Engineer: The target is the KANL3/Tex30 alpha/beta hydrolase-like domain-containing protein, its residues written without a prefix: MLAAGEAGLVDGLLLLSYPLHPPGRPSELRTAHLPKLTAPTVFAHGSRDPFGSLEEIEAARTLIAAPTSLVAVRGAGHDLFRVPRRAGADVAAEIVAAFLGLVG

The starting antibody Fv, numbered sequentially along its heavy (H:) and light (L:) chains, is: VH: EVQLVESGGGLVQPGGSLRLSCEASEITKEIYWMNWVRQAPGKGLEWVSIIWSDGKIYYADSVKGRFTISRDNSKNTMYLQMNSLRAEDTAVYYCARSGNNFAFYFWGQGTLVTVSS VL: QSVLTQPPSVSAAPGQKVTISCSGSSSNSYIPNISWYQQLPGTAPKLLIYDNYMRPSGIPDRFSGSKSGTSATLGITGLQTGDEADYYCGTYIFKSNEFVFGGGTKLTVL

Predicted structure:
């Protein structure tokens, strides 16, 4: 987390493939830092990511006291840019657009 | 389930004042933000004001300086103080609860404010 | 000037599919966190879609959201006469800290 605990120092946060829990251990949540975030935060997350499902990320983002947005990358695992039948540049463009819309 | 009930609407002359209330039926531990949204007769929805869970407050330009949002957490109640009312403020006023994604998950049924001579 | 533009009306027959567009006029060409609302006659609005694509609990999957760069679309399949309502898109403008609704679209089921 690049800017956690540094309120007001950045225009926004972009969390790529946030490792919410270890694969296969969904009860070991890494959420202690989220309530401390005060900047607008974009999650970009793959629908097949073993470090957290989209549903688990949706629940975790509610802990952030600032505006949030989620870019769900269908078909992606932990590597957001390896999506069948979709160029990685197109995924990156979508994520950048979401971030610029949040902070822009 | 959260229920929101608005009150305080009525008929008022231009230049007058009203205070709207929105009472929530449940206390929740989720981070949530409270909004006022209005709808003039036969018109679309217009966002009016928000108070964030941490107390930050923002207004639509059309109401800045005239309307004041506030909240009393001990009563689970949000207020909208409306001063210097104008004919264009005539509308049904809804309170709505949003998440940090700004989606309005819960709406009251609305209270009518009519500003007329 | 509305930030979000919707067609004033759309219509289709029962059982058909309809789409309702929501287009931004922002120079940035991105519209974050689009939500969609249904307002039945004489009632408060109800959330249909949040975060561009997501359905809250209780909303049937014949309602769907999609998003493409400068615009968003609400899709309704298997139209029913009870779907006749006004539909609004909305988004938050982070730079100004304001929420905006589209002008609304009246759906008529013929």
């Amino acid at each position: 987390m690049l800017a956690a605990g540094e309120a007001g120092l950045v225009d926004g946060l972009l969390l790529l493939s946030y490792p919410l829990h270890p694969p296969g251990r969904p009860s070991e949540l890494r959420t202690a830092h989220l309530p401390k975030l005060t900047a607008p935060t974009v999650f970009a997350h793959g629908s097949r990511d073993p470090f957290g499902s989209l549903e688990e990320i949706e629940a975790a983002r509610t802990l952030i006291a600032a505006p949030t947005s989620l870019v769900a990358v269908r078909g992606a695992g932990h590597d957001l840019f390896r999506v069948p039948r979709r160029a990685g540049a197109d995924v990156a463009a979508e994520i950048v657009a979401a971030f610029l819309g949040l902070v822009g | 389930e959260v229920q929101l009930v608005e009150s305080g609407g009525g008929l008022v002359q231009p230049g007058g004042s009203l205070r709207l209330s929105c009472e929530a039926s449940e206390i929740t531990k989720e981070i949530y933000w409270m909004n006022w949204v209005r709808q003039a007769p036969g018109k679309g929805l217009e966002w009016v004001s928000i108070i964030w869970s941490d107390g930050k407050i923002y207004y639509a330009d059309s109401v800045k300086g005239r309307f004041t949002i506030s909240r009393d957490n001990s009563k689970n109640t949000m207020y909208l103080q409306m001063n210097s009312l104008r004919a264009e403020d005539t509308a049904v006023y809804y309170c709505a609860r949003s998440g940090n994604n700004f989606a309005f998950y819960f709406w009251g049924q609305g209270t009518l404010v009519t500003v007329s001579s | 000037q509305s930030v979000l533009t919707q067609p004033p009306s759309v219509s289709a027959a029962p059982g058909q599919k309809v789409t309702i567009s929501c287009s931004g006029s922002s120079s940035n060409s991105y519209i974050p966190n689009i939500s969609w609302y249904q307002q039945l006659p004489g009632t408060a609005p109800k959330l249909l879609i949040y975060d561009n694509y997501m359905r809250p609990s209780g909303i049937p999957d014949r309602f769907s959201g999609s998003k493409s760069g400068t615009s968003a679309t609400l899709g309704i399949t298997g139209l029913q006469t009870g779907d006749e309502a006004d539909y609004y898109c909305g988004t938050y403008i982070f730079k100004s800290n304001e929420f905006v609704f589209g002008g609304g679209t009246k759906l008529t089921v013929l």

Analyst: All structures here are computer models, and the binding effects are predicted from them rather than measured.

Engineer: Quick sanity check on H:Lys29 to Leu, where the CDR-H1 lysine has no steady target contact: gain, loss, or wash?

Analyst: A predicted loss. Leucine makes no steady contact either. L:Tyr92 gains packing on Pro67 while H:Ile31 loses Leu63, so any effect is probably indirect. The starting design remains the template.

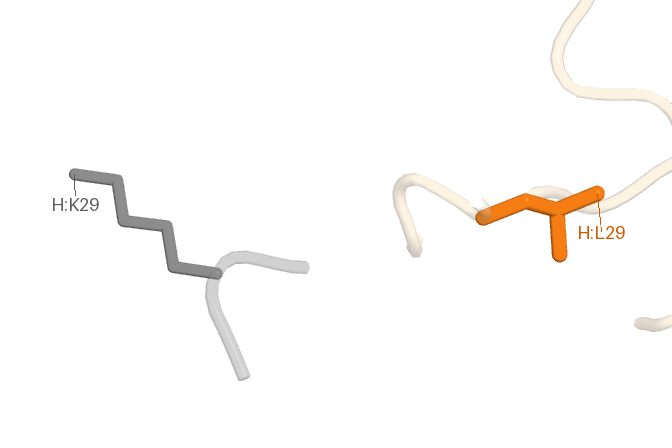
H:Lys29 to Leu, overlaid on the new pose with no target residue nearby; close-ups show old side chains gray, new ones orange and target residues blue. Throughout, dashed lines are the polar contacts of just the one model drawn; the discussion ignores those that don't recur across predictions.

Engineer: Indicate whether H:Gly99 to Asp with L:Pro32 to Ala raises, lowers, or preserves binding. The CDR-H3 glycine has no steady contact, and the CDR-L1 proline rests on Gly101.

Analyst: The pair is predicted to lower it. Aspartate only grazes Thr62, and alanine brushes Ser69 and Ala98. Replacing either glycine or proline can reshape a loop, so either could be responsible.

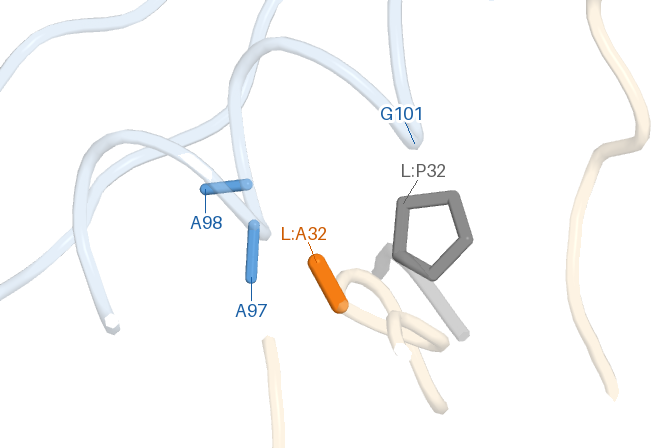
L:Pro32 to Ala, with Ala97, Ala98 and Gly101.

Engineer: Would you keep or drop L:Met54 to Leu with L:Phe94 to Val? The CDR-L2 methionine skims Glu58, and the CDR-L3 phenylalanine lies against Pro67 and Leu102.

Analyst: Keep it; predicted binding improves greatly, and this becomes the template. L:Leu54 packs against Leu70, and L:Val94 against Val10 and Leu102. Compact, branched side chains probably suit these hydrophobic patches, though the credit can't be divided.

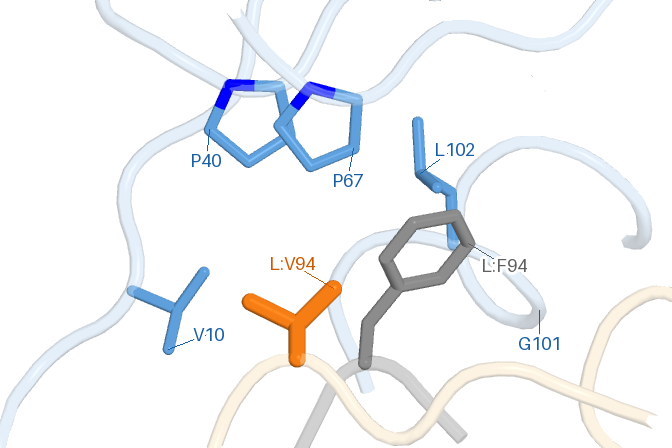
L:Phe94 to Val, with Val10, Pro67 and Leu102.

Engineer: What is the expected affinity change for H:Asn100 to Ser with L:Tyr92 to Met? The CDR-H3 asparagine hydrogen-bonds to Thr68 and the backbone of Arg61 and Ile64. The CDR-L3 tyrosine sits on Pro67.

Analyst: A large predicted decrease. Methionine still covers Pro67 and serine still holds Thr68, but the bonds to Arg61 and Ile64 vanish. Serine's shorter reach is a plausible cause, although it isn't isolated here.

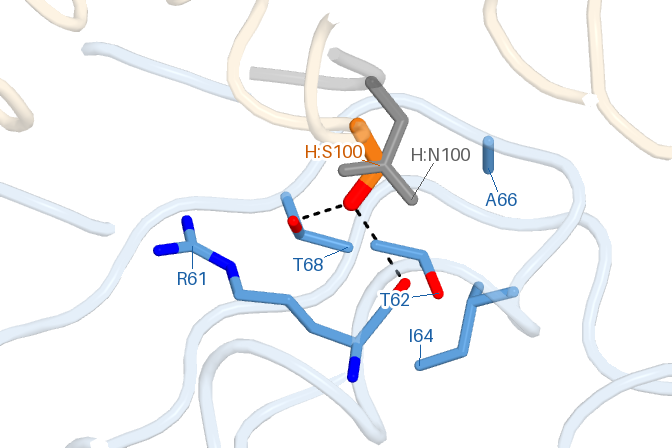
H:Asn100 to Ser, with Arg61, Ile64 and Thr68.

Engineer: In CDR-L2, L:Asp51 forms a salt bridge with Arg61 and hydrogen-bonds to Ser69 and the Leu70 backbone. Does L:Asp51 to Glu retain, exceed, or fall short of the template's binding?

Analyst: It falls short in the prediction. Glutamate keeps the salt bridge and the Leu70 bond but loses the bond to Ser69, and H:Ile31 slips off Thr62 and Leu63. With the charge unchanged, the extra length seems to be the problem.

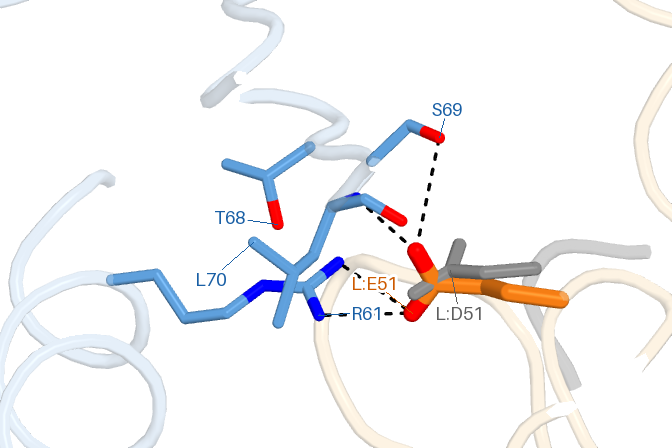
L:Asp51 to Glu, with Arg61, Ser69 and Leu70.

Engineer: Does H:Trp33 to Thr with L:Pro32 to Asn lose affinity? The CDR-H1 tryptophan covers Ala66 and Pro67, while the proline now just grazes Gly101.

Analyst: Yes, modelled affinity is lost. L:Asn32 adds hydrogen bonds to Ser69 and the Ala98 backbone, but H:Thr33 has no steady contact. The new bonds may not repay the loss of a broad aromatic face on that target loop.

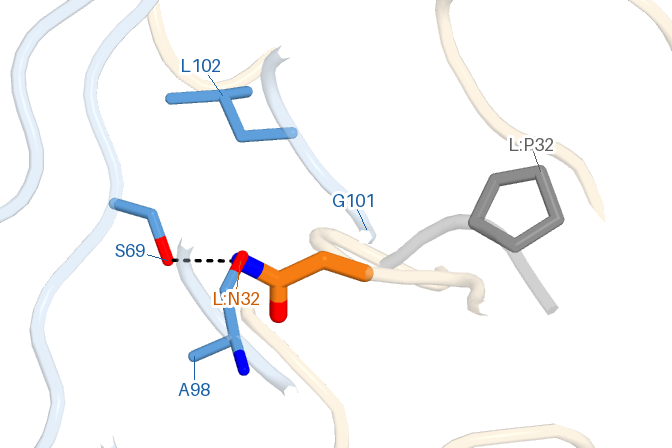
L:Pro32 to Asn, with Ser69, Ala98 and Gly101.

Engineer: H:Asn101 in CDR-H3 leans on Arg61, and L:Tyr53 in CDR-L2 hydrogen-bonds to Glu94. Is H:Asn101 to Leu with L:Tyr53 to Phe a gain, loss, or wash?

Analyst: A large predicted loss, with no reliable bound arrangement to inspect. Phenylalanine lacks the hydroxyl that meets Glu94, and leucine replaces a polar group beside a charged arginine. Either could matter.

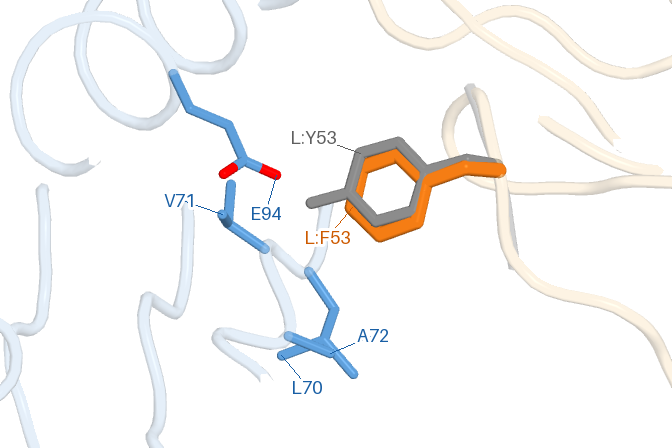
L:Tyr53 to Phe, overlaid on the template's pose, with Ala72 and Glu94.

Engineer: Does L:Tyr30 to Gln raise, lower, or preserve binding? This CDR-L1 tyrosine packs against Ala97 and Leu100.

Analyst: Predicted binding is roughly preserved, and the template stays. Glutamine only brushes Leu100 and Gly101, while L:Pro32 settles on Gly101 and L:Asn33 shifts toward Thr68 and Ser69. The ring appears dispensable, perhaps because its neighbors adjust.

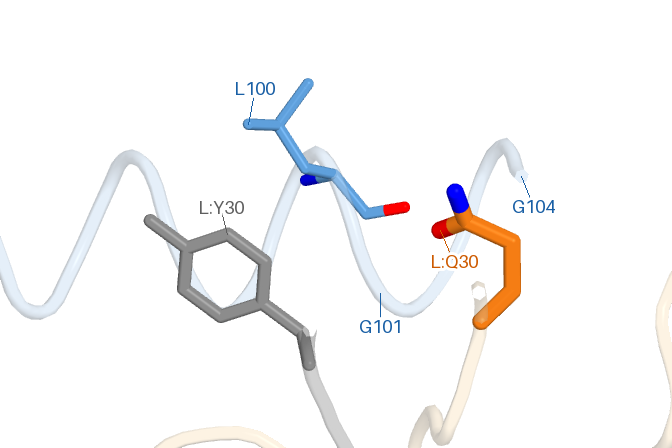
L:Tyr30 to Gln, overlaid on the new pose, with Leu100 and Gly101.

Engineer: Keep or drop H:Ile31 to Val with L:Asp51 to Tyr? The CDR-H1 isoleucine lies along Thr62 through Ala65, and the aspartate engages Arg61, Ser69 and Leu70.

Analyst: Drop it; predicted binding suffers badly, and no convincing complex emerges. I suspect the bulky, uncharged tyrosine, since even glutamate is unfavorable there, but valine may contribute.

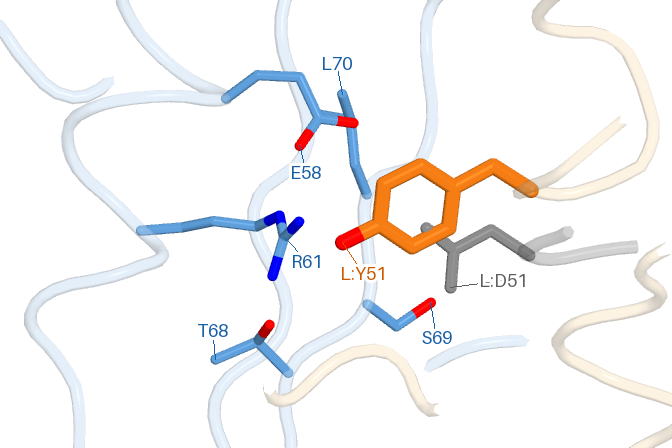
L:Asp51 to Tyr, with Glu58, Arg61, Ser69 and Leu70.

Engineer: The framework residue L:Tyr50 packs against Glu58 and hydrogen-bonds to it. What affinity change is expected for L:Tyr50 to His?

Analyst: A predicted increase, making this the template. Histidine only skims Glu58 and Arg61. L:Pro32 regains Gly101, and L:Asn33 trades Ala98 and Gly101 for the Thr68 backbone. Similar shifts accompany L:Gln30 without benefit, so the contacts don't explain the gain.

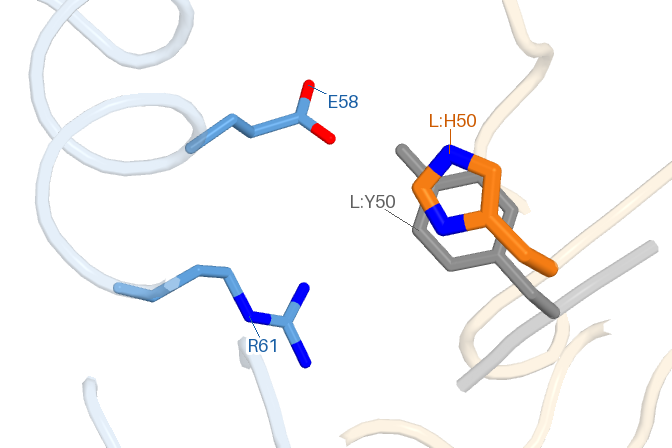
L:Tyr50 to His, with Glu58 and Arg61.

Engineer: In this template, L:Asp51 pairs with Arg61 and bonds to the Leu70 backbone. Does L:Asp51 to Gly retain, exceed, or fall short of its binding?

Analyst: It is predicted to fall far short, without a dependable pose. Glycine removes the charged side chain altogether. Taken with glutamate and tyrosine, this suggests the site needs both negative charge and short length.

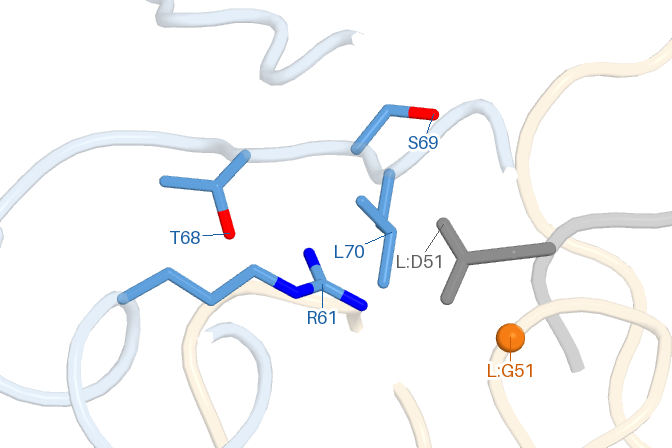
L:Asp51 to Gly, with Arg61, Ser69 and Leu70.

Engineer: Does H:Asn100 to Leu with L:Pro32 to Asn lose affinity? H:Asn100 bonds to Arg61, Ile64 and Thr68, and the proline rests on Gly101.

Analyst: Yes, predicted affinity drops sharply, and the binder finds no reliable placement. Leucine's side chain cannot hydrogen-bond, which makes it the likelier cause, though this pair alone can't establish that.

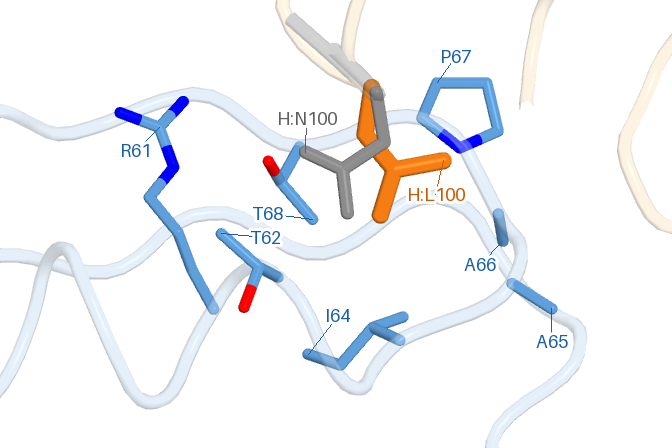
H:Asn100 to Leu, overlaid on the template's pose, with Arg61, Ile64 and Thr68.

Engineer: Gain, loss, or wash for H:Phe102 to Tyr with L:Tyr53 to Leu? The CDR-H3 phenylalanine sits on Pro67, and L:Tyr53 hydrogen-bonds to Glu94 and the Ala72 backbone.

Analyst: A large computed loss. H:Tyr102 keeps the Pro67 contact, but L:Leu53 loses those bonds and merely grazes Ala72 and Arg74. Both mutants lacking the L:Tyr53 hydroxyl fare poorly, suggesting it matters, though each carries another mutation.

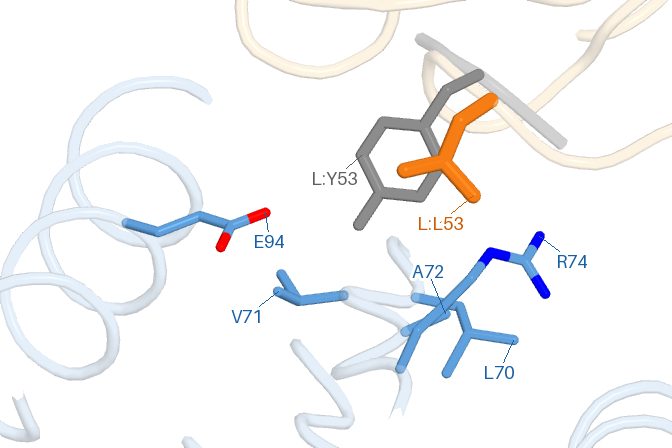
L:Tyr53 to Leu, with Ala72, Arg74 and Glu94.

Engineer: Does H:Ile31 to Asn with L:Tyr30 to Arg raise, lower, or preserve binding? The isoleucine lines Thr62 through Ala65, bonding backbone to backbone with Thr62. The tyrosine now only brushes Ala97, Leu100 and Gly101.

Analyst: Predicted binding is about preserved, so the template stays. H:Asn31 trades most of the packing for hydrogen bonds to the Thr62 and Leu63 backbone, and L:Arg30 bonds to the Gly104 backbone. New polar bonds may only repay the water they displace, or the mutations may offset each other.

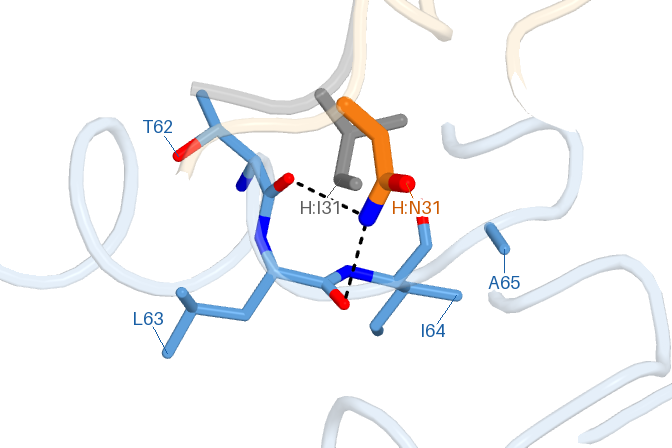
H:Ile31 to Asn, with Thr62, Leu63, Ile64 and Ala65.

Engineer: L:Asn33 in CDR-L1 hydrogen-bonds to Ser69 and the Thr68 backbone. Would you keep or drop L:Asn33 to Arg?

Analyst: Drop it; modelled binding suffers greatly. Arginine touches Ser69 but forms neither bond, and L:Asp51 ends up near the like-charged Glu58. A short amide probably fits this target strand in a way the long arginine cannot.

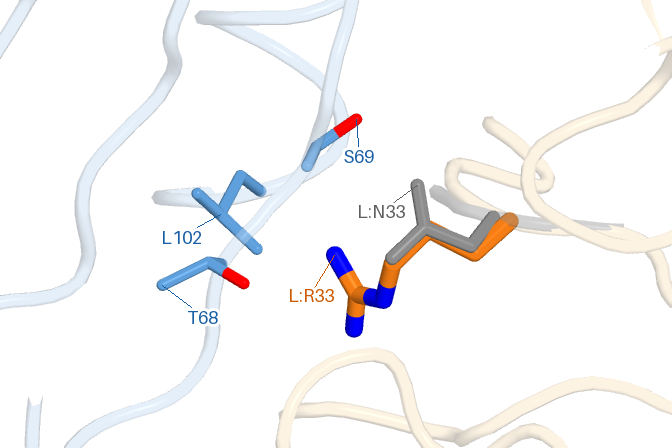
L:Asn33 to Arg, with Thr68, Ser69 and Leu102.

Engineer: What affinity change is expected for H:Asn100 to Leu alone, given the asparagine's bonds to Arg61, Ile64 and Thr68?

Analyst: A large predicted decrease, with no credible complex, so this mutation is damaging by itself. Leucine is similar in size but nonpolar, and serine is polar but shorter. The target's backbone here apparently needs an amide with asparagine's reach.

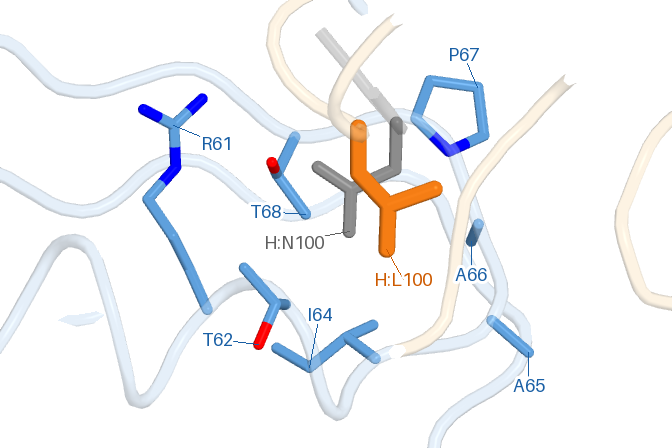
H:Asn100 to Leu, with Arg61, Ile64 and Thr68.

Engineer: Does L:Tyr30 to Arg with L:Ile31 to Leu retain, exceed, or fall short of the template's binding? The tyrosine skims Ala97, Leu100 and Gly101, and its CDR-L1 neighbor has no steady contact.

Analyst: It is predicted to exceed it, and becomes the template. L:Arg30 packs on Leu100 and Gly101, while L:Leu31 has no steady contact. H:Asn101 gains Arg61 and L:Tyr92 gains Pro67, though H:Ile31 loses its packing. The loop may seat better, but arginine's earlier pairing is neutral, so it can't take sole credit.

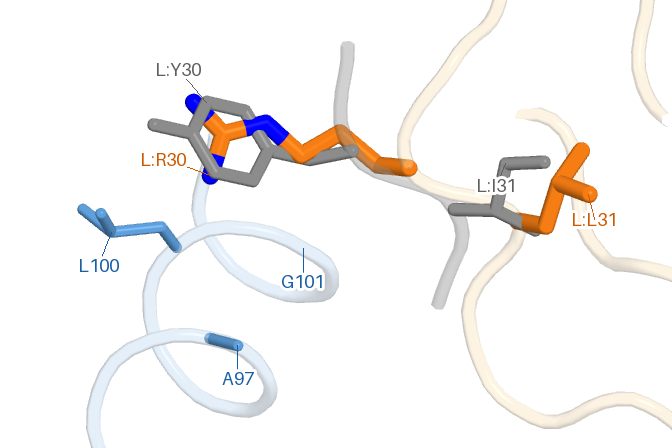
L:Tyr30 to Arg and L:Ile31 to Leu, with Ala97, Leu100 and Gly101.

Engineer: Does H:Ile31 to Asn with L:His50 to Tyr lose affinity? The isoleucine now has no steady contact, and the histidine grazes Glu58 and Arg61.

Analyst: Yes, predicted affinity is lost. H:Asn31 bonds to the Thr62 and Leu63 backbone and L:Tyr50 regains Glu58, but H:Asn101 leaves Arg61 and L:Tyr92 leaves Pro67. This fits the earlier preference for histidine, although the asparagine may contribute.

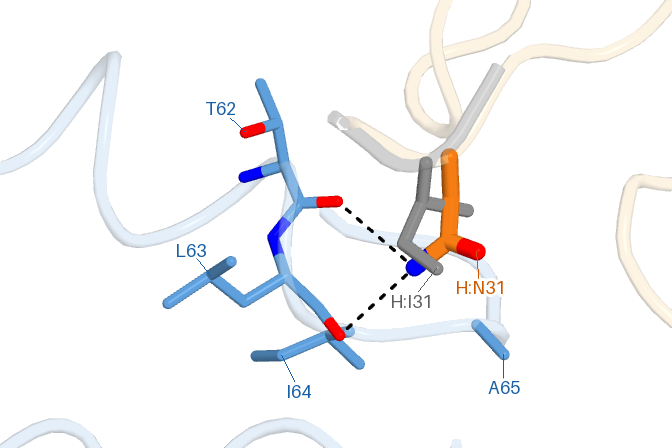
H:Ile31 to Asn, with Thr62, Leu63, Ile64 and Ala65.

Engineer: Which design is best overall?

Analyst: The current template, predicted to bind far better than the start, with a confidently modelled interface. It carries L:Tyr30 to Arg, L:Ile31 to Leu, L:Tyr50 to His, L:Met54 to Leu and L:Phe94 to Val: VH: EVQLVESGGGLVQPGGSLRLSCEASEITKEIYWMNWVRQAPGKGLEWVSIIWSDGKIYYADSVKGRFTISRDNSKNTMYLQMNSLRAEDTAVYYCARSGNNFAFYFWGQGTLVTVSS VL: QSVLTQPPSVSAAPGQKVTISCSGSSSNSRLPNISWYQQLPGTAPKLLIHDNYLRPSGIPDRFSGSKSGTSATLGITGLQTGDEADYYCGTYIVKSNEFVFGGGTKLTVL

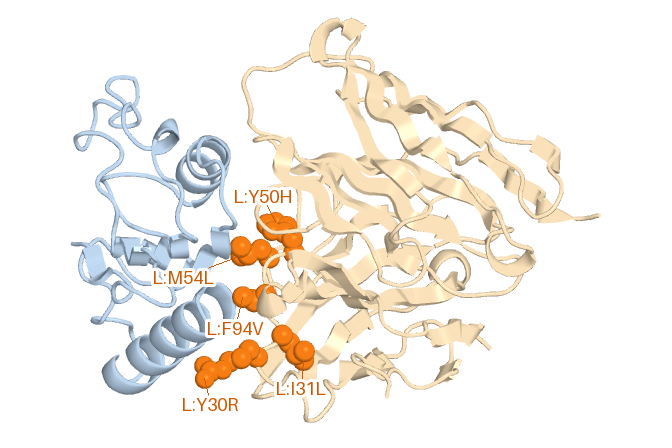
The final complex, with the target pale blue, the binder pale orange and the changed side chains as orange spheres.

Engineer: What does this target want from a binder?

Analyst: The predictions favor closely fitted polar side chains along Arg61 to Leu70. H:Asn100 bonds to Arg61, Ile64 and Thr68, L:Asn33 to Thr68 and Ser69, and L:Asp51 supplies a short acid for Arg61. With less certainty, they favor the L:Tyr53 hydroxyl for Ala72 and Glu94.

Around these, the models favor aromatic cover for Pro67 from H:Trp33, H:Trp52, H:Phe102 and L:Tyr92, and branched hydrophobic residues at L:54 and L:94 for Leu70 and Leu102. Histidine is preferred to tyrosine at L:50, while L:30 tolerates variety.

They argue against lengthening or removing L:Asp51, putting a long side chain at L:33, or making H:100 nonpolar. An extra hydrogen bond elsewhere is not enough reason to expect tighter binding.